# Reshaping a minibinder against RcsF

The target is the Rcs stress response system protein RcsF from Motilimonas.

Target sequence: MRKTTLLSTCILVSFVSGCSNYRFHSNVDKENFEQYFKPSQVKVYEKAELAELNYIPLTTVEGSVCKQLEHEAKPTFADARTQARLAAADAGANGIIFSSCIETQDEVCIEATLCYGQAIKVAQ

Starting binder: EQLRRRLREEILKIVREIIIITQEIMTELSKIIQTLAEQGASPEIIREAKEIMFEIEDTTIEIIRKIIRILKR

Backbone model:
Amino acid sequence: MRKTTLLSTCILVSFVSGCSNYRFHSNVDKENFEQYFKPSQVKVYEKAELAELNYIPLTTVEGSVCKQLEHEAKPTFADARTQARLAAADAGANGIIFSSCIETQDEVCIEATLCYGQAIKVAQ
Amino acid sequence: EQLRRRLREEILKIVREIIIITQEIMTELSKIIQTLAEQGASPEIIREAKEIMFEIEDTTIEIIRKIIRILKR
């Protein structure tokens, strides 16, 4: 616990630094064809099956959908999961493990959905 | 009321930060386990380590969901 407390403190400091690499990416302004194909390149895996497989962990990914105005569509977890798969594809992954999804809000998004996962590469 | 809404927004920000930290820890643990596998750790030890890692994450997320449910009352 004493060492665990110190490790938690170090992680919290890294967390503050890590916030700089997080942002909404509701604005996708590049190759539209690549965006349609990239999420389908990423297979969703279950934790039980990955315990039995070799895979390379790449990075944490977040998918988010933000509703800023009352007339905009309600965000769904499915949309947020698709955004997380896109982020995993951009990281070079062929797979993703989802962790959790939440509904939230902030100063910009009157409604938002977020889904978190780990981008991975699975052999074959 | 606005005070209740404001408090809920602040708590949700903290919950989001906790989820982000948990996920980053899980990613780093996954990398450590892969390194051990590359250094010749037995497949059984690697599988058990993964299962423990996944169980820790599942437990942490379930606790967070319980906290959110309580705070929404």

All structures here are models, and the changes in binding estimated from them have not been tested by experiment.

## The two helices and the target surface around K47

Trial 1 applies Q34H/F54E to the starting binder, the initial template, and is predicted to be tolerated, with no gain. On binder helix 1, H34 keeps the glutamine's contacts with target I56 and P57 and adds a hydrogen bond to the backbone of target Y55. On helix 2, E54 trades the phenylalanine's packing against target L50 and I97 for a salt bridge to target K47. The pose shifts, and gains may offset losses. The template is unchanged.

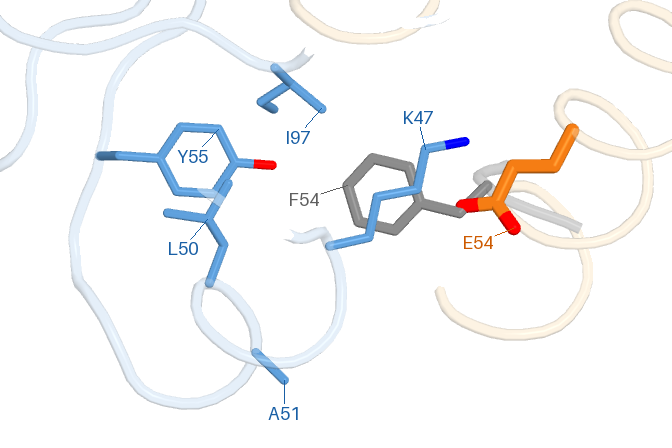
F54E near target K47, L50 and I97, with the old side chain in gray, the new in orange and target residues in blue. Throughout, dashed lines are the polar contacts of just the one model drawn; only those that persist from model to model count as bonds in the text.

Trial 2, L12E/E57P, ranks far lower and is discarded. Binder L12 only grazes the target, but E57 forms a salt bridge with target K47 and a hydrogen bond with target S99. The variant cannot be placed reliably. Proline removes that carboxylate and tends to break helices, a plausible cause, although L12E may contribute.

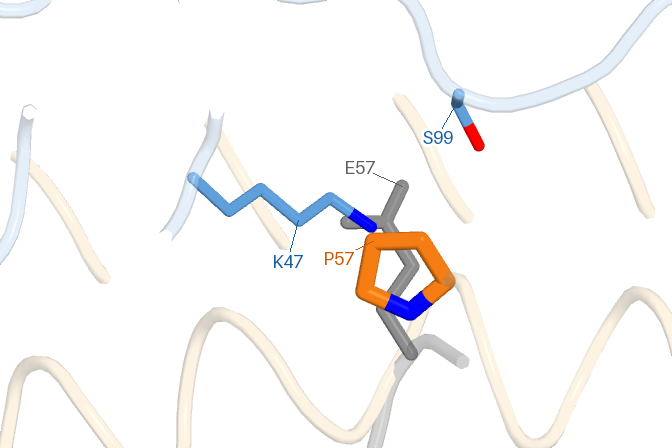
E57P beside target K47 and S99, with the variant laid onto the template's pose.

Trial 3, M53P, is computed to be unfavorable, so the template stays. Binder M53 merely brushes target Y55, and the proline does no more at target Q118. Yet the binder moves, and its R16 and Q23 lose hydrogen bonds to target Y116 and S99, respectively. Proline lacks the backbone NH that a helix needs, so it probably distorts helix 2, with effects reaching helix 1.

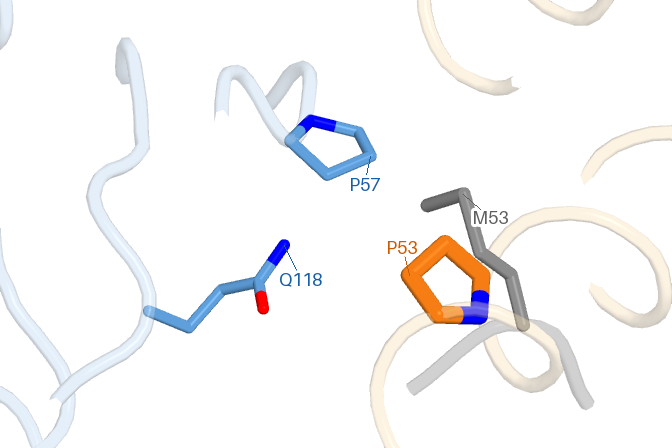
M53P near target P57 and Q118, with the template laid onto the new pose.

## The strands bearing target T60, E62 and Y116

In trial 4, T27N/R65K ranks higher and becomes the template. Binder N27 gives up the threonine's hydrogen bond to target T60 for light contact, and K65 loses the arginine's faint touch on target S100. Meanwhile, binder Q23 switches its hydrogen bonding from the backbone of target G117 to target Q118. The benefit may be indirect, and neither substitution can be credited alone.

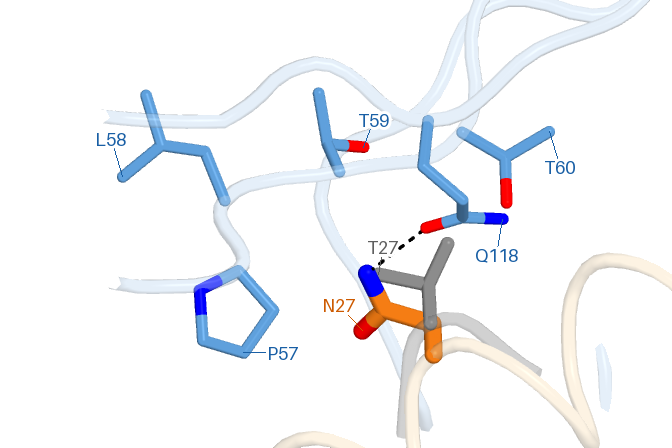
T27N among target P57, T59, T60 and Q118.

The I19M/I61V variant of trial 5 is predicted to bind more tightly, and both substitutions are carried forward. Binder M19 still rests on target Y116 but leaves target I102, while V61 keeps target S100 and leaves target S99. Binder R16 also loses its hydrogen bond to target Y116. Both new side chains remain hydrophobic, but the contacts do not explain the gain.

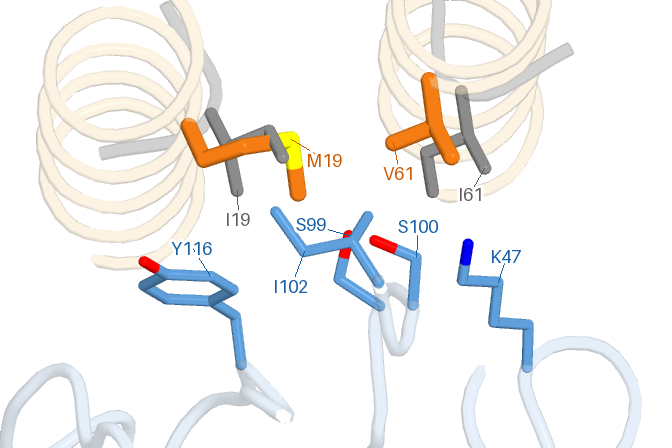
I19M/I61V with target S99, S100, I102 and Y116.

Trial 6, R16Y/S30T, is predicted to be severely damaging and is dropped. In the template, R16 pairs with target E62 and lies against target L114, while S30 meets target P57. No dependable pose emerges for the variant. Tyrosine cannot replace arginine's charge, a likely cost, though the branched threonine could also fit poorly.

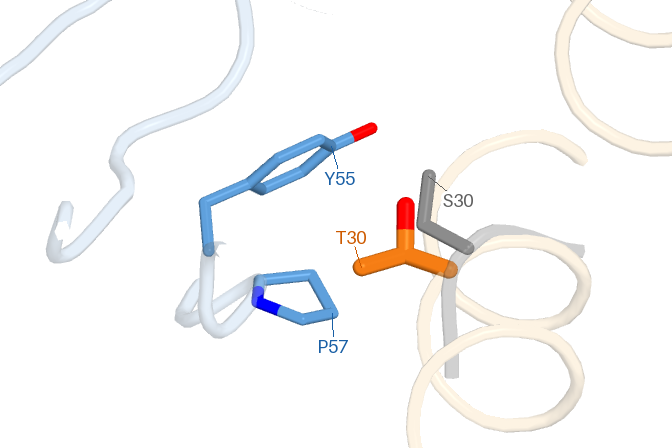
S30T near target Y55 and P57, with the variant superimposed on the template's pose.

## The edge near target D106

Trial 7, E9Y/N27S, ranks about level with the template, which is retained. Binder Y9 removes a negative charge near target E107 and spreads across target Q105, D106 and E107. The shorter S27, however, lacks the hydrogen bond that N27 now makes to target Q118. These effects may cancel, or both may be small.

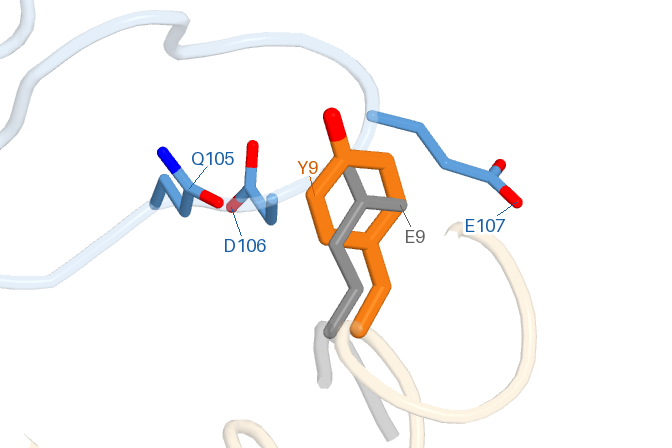
E9Y alongside target Q105, D106 and E107.

In trial 8, E9K/E10R is computed to be neutral and is not adopted. Binder K9 touches target D106 as the glutamate does and ends the like-charge pairing with target E107, but forms no salt bridge. Binder position 10 has no lasting contact either way. Positive charge seems to buy little at this acidic edge.

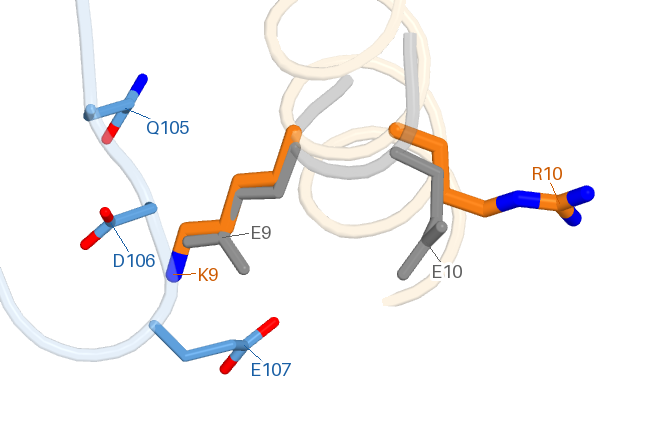
E9K/E10R with target Q105, D106 and E107.

## Across the target's strands

Trial 9, M19E/K65R, is predicted to bind far more weakly and is rejected. Binder E19 stays against target Y116 and adds a hydrogen bond to it, while R65 gains one to target S100. But E19 also brings a carboxylate close to target E62, and in the shifted pose binder R16 and I20 lose their packing against target L114 and Y116, respectively. Repulsion is the likelier explanation, since the starting binder accommodates R65. New hydrogen bonds need not improve a design.

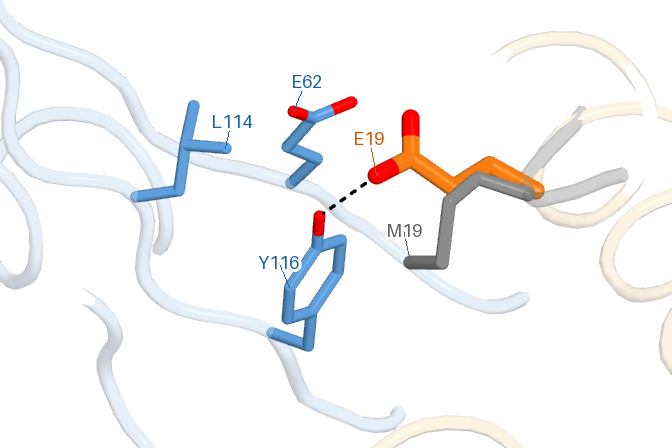
M19E beside target E62, L114 and Y116, with the template laid onto the new pose.

Trial 10, N27T/V61S, is predicted to be tolerated but does not displace the template. Binder T27 hydrogen-bonds to target T60 in place of the asparagine's bond to target Q118, and S61 turns nonpolar contact with target S100 into a hydrogen bond. In this pose, these polar target residues appear to accept alternative partners.

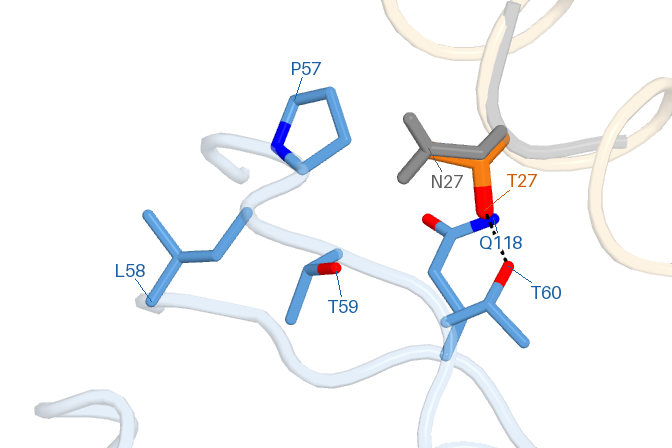
N27T facing target T59, T60 and Q118.

With R16N/K50I, trial 11 ranks far lower and is set aside. The template's K50 donates hydrogen bonds to the backbone of target L50 and L53, which isoleucine's side chain cannot do. Likewise, a short, neutral asparagine cannot reproduce binder R16's salt bridge to target E62. The variant's placement is uncertain, and either loss could be responsible.

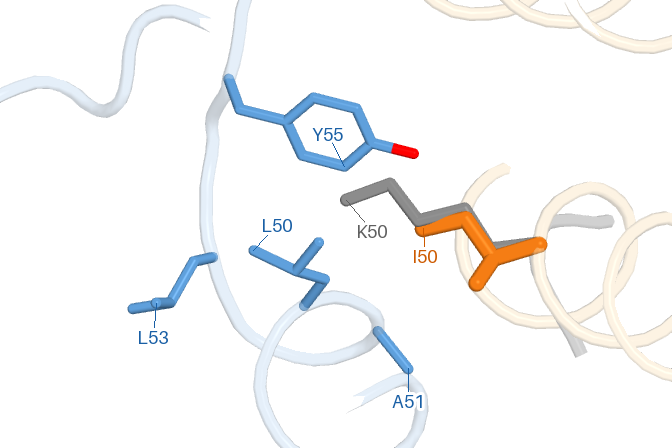
K50I near target L50, A51, L53 and Y55, with the variant placed in the template's pose.

Trial 12, I20L/M53R, is computed to be strongly unfavorable, leaving the template intact. Binder I20 sits against target Y116, and M53 skims target Y55. The variant has no trustworthy pose to explain the drop. Leucine's different branching may fit the aromatic ring poorly, or arginine may put a charge where a nonpolar chain is preferred.

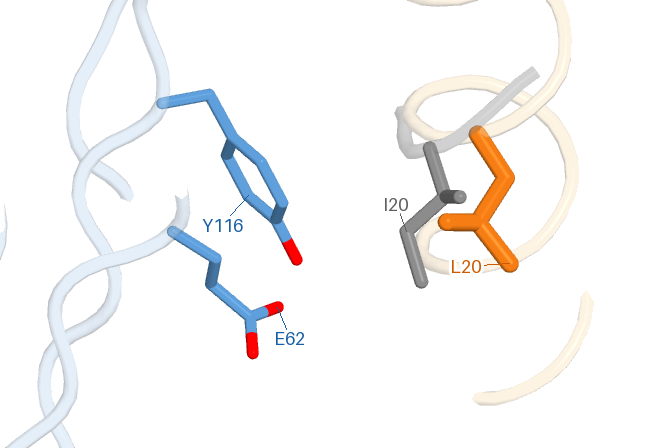
I20L by target E62 and Y116, with the variant overlaid on the template's pose.

## From target Y55 to T60 and S99

Trial 13, S30N/E57L, is predicted to be advantageous and supplies the new template. Binder N30 keeps the contact with target P57, reaches target L58 and hydrogen-bonds to target Q118. Binder L57 surrenders the glutamate's salt bridge to target K47 and hydrogen bond to target S99, nestling instead against target T60, S99 and G117. These small residues plausibly leave room for a hydrophobic side chain. The binder repositions, and its N27 gains hydrogen bonds to target T59 and the backbone of target T60. The credit belongs to the pair.

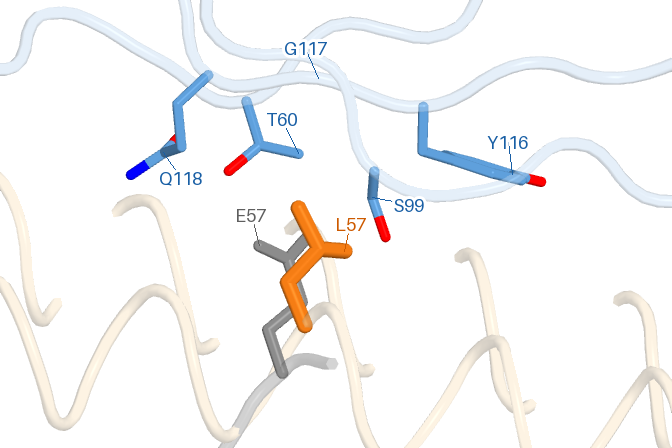
E57L among target T60, S99 and G117, with the previous template laid onto the new pose.

In trial 14, R16H/N30H is predicted to be highly damaging and is not kept. Histidine is shorter than arginine and mostly uncharged, so it is a poor substitute for binder R16 opposite target E62. Its ring may also fail to reproduce binder N30's bond to target Q118. As with the earlier R16 replacements, no convincing pose results, though each comes with a second substitution.

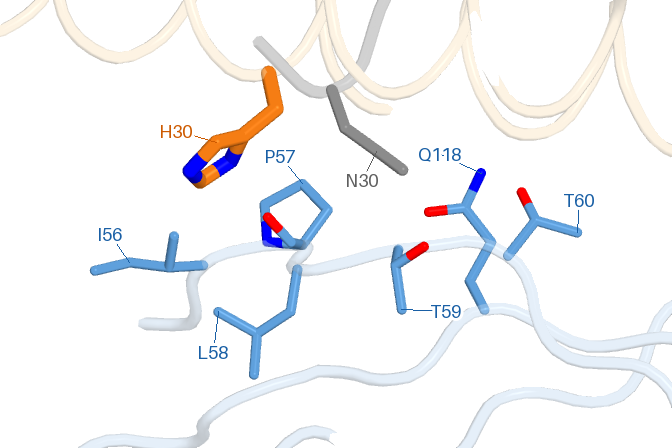
N30H near target P57, L58 and Q118.

Trial 15, A37Q, ranks higher and joins the template. Binder A37 makes no stable contact, whereas the longer glutamine hydrogen-bonds to the backbone of target Y55. Binder Q34 and M53 also gain packing against target I56 and Q118, respectively. Here a lone substitution earns the credit, probably because its amide extends the interface along helix 1.

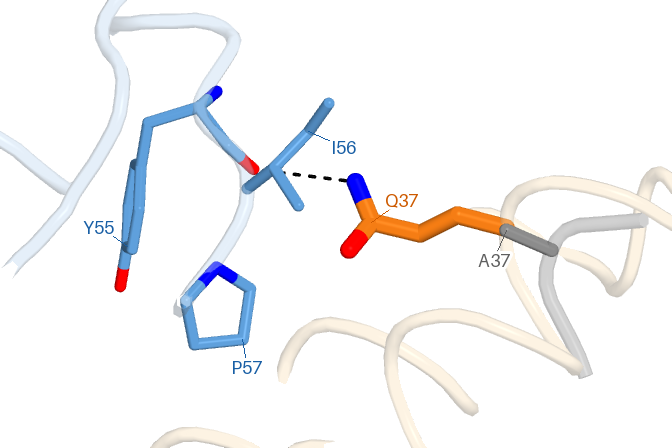
A37Q beside target Y55, I56 and P57.

Trial 16, Q23V/I33M, is computed to be favorable and is carried forward. Binder V23 retains the contact with target Y116 and adds target T60, while M33 sits more loosely on target P57 than the isoleucine. Binder M26 and N30 now engage target T60, and binder Q34 bonds to the backbone of target L58, although binder M53 loses packing. A compact valine may let the helix settle against the strand, but its effect is not isolated.

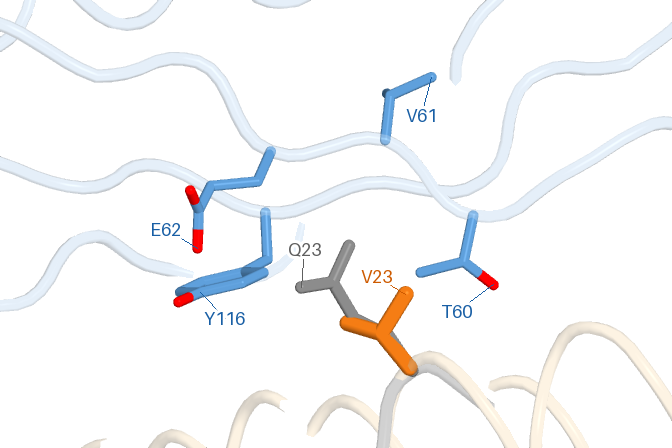
Q23V with target T60, E62 and Y116.

The L57V/V61A variant of trial 17 is predicted to bind much more weakly, so the template stands. Binder V57 loses the leucine's seat on target T60, S99 and G117, and A61 loses the valine's contacts with target S100 and Y116. The pose changes, and binder N30 and Q34 shed hydrogen bonds. Both side chains together seem too short to fill the interface, and a new salt bridge from binder D58 to target K47 does not compensate.

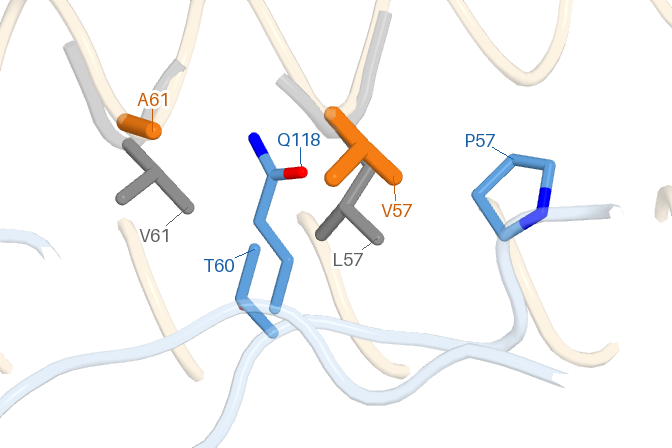
L57V/V61A with target P57, T60 and Q118, the template laid onto the new pose.

## The interface as a whole

The best design comes from trial 16 and ranks far higher than the start. It carries I19M/Q23V/T27N/S30N/I33M/A37Q/E57L/I61V/R65K.

Final sequence: EQLRRRLREEILKIVREIMIITVEIMNELNKIMQTLQEQGASPEIIREAKEIMFEILDTTVEIIKKIIRILKR

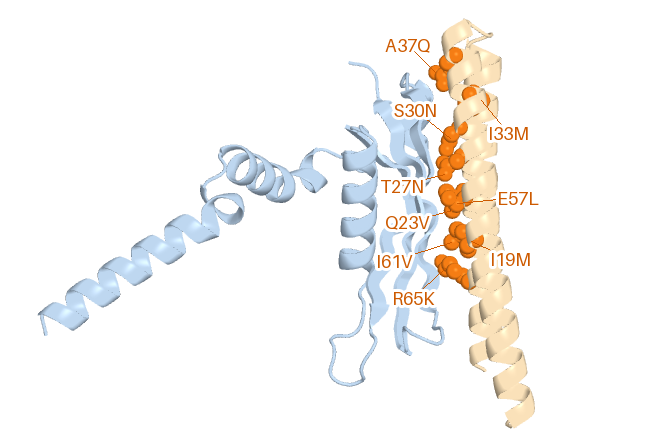
The final complex, with the target pale blue, the binder pale orange and side chains that differ from the start as orange spheres.

The predictions favor a hydrophobic center: binder M19, V23 and M26 over target Y116 and T60, with binder F54, L57, V61 and I64 along the target strand from I97 to I102. Beside it, they favor amides at binder positions 27, 30, 34 and 37, able to hydrogen-bond along target Y55 to T60, often to its backbone, and to target Q118. Arginine appears best kept at binder position 16, facing target E62, and lysine at binder position 50, where it reaches the target's backbone. Binder positions 9 and 10 seem permissive.

The models argue against proline in helix 2, an acid near target E62, shrinking binder positions 57 and 61 together, and the I20L/M53R pair. Because most substitutions come in pairs, most of these preferences for individual side chains remain inferences.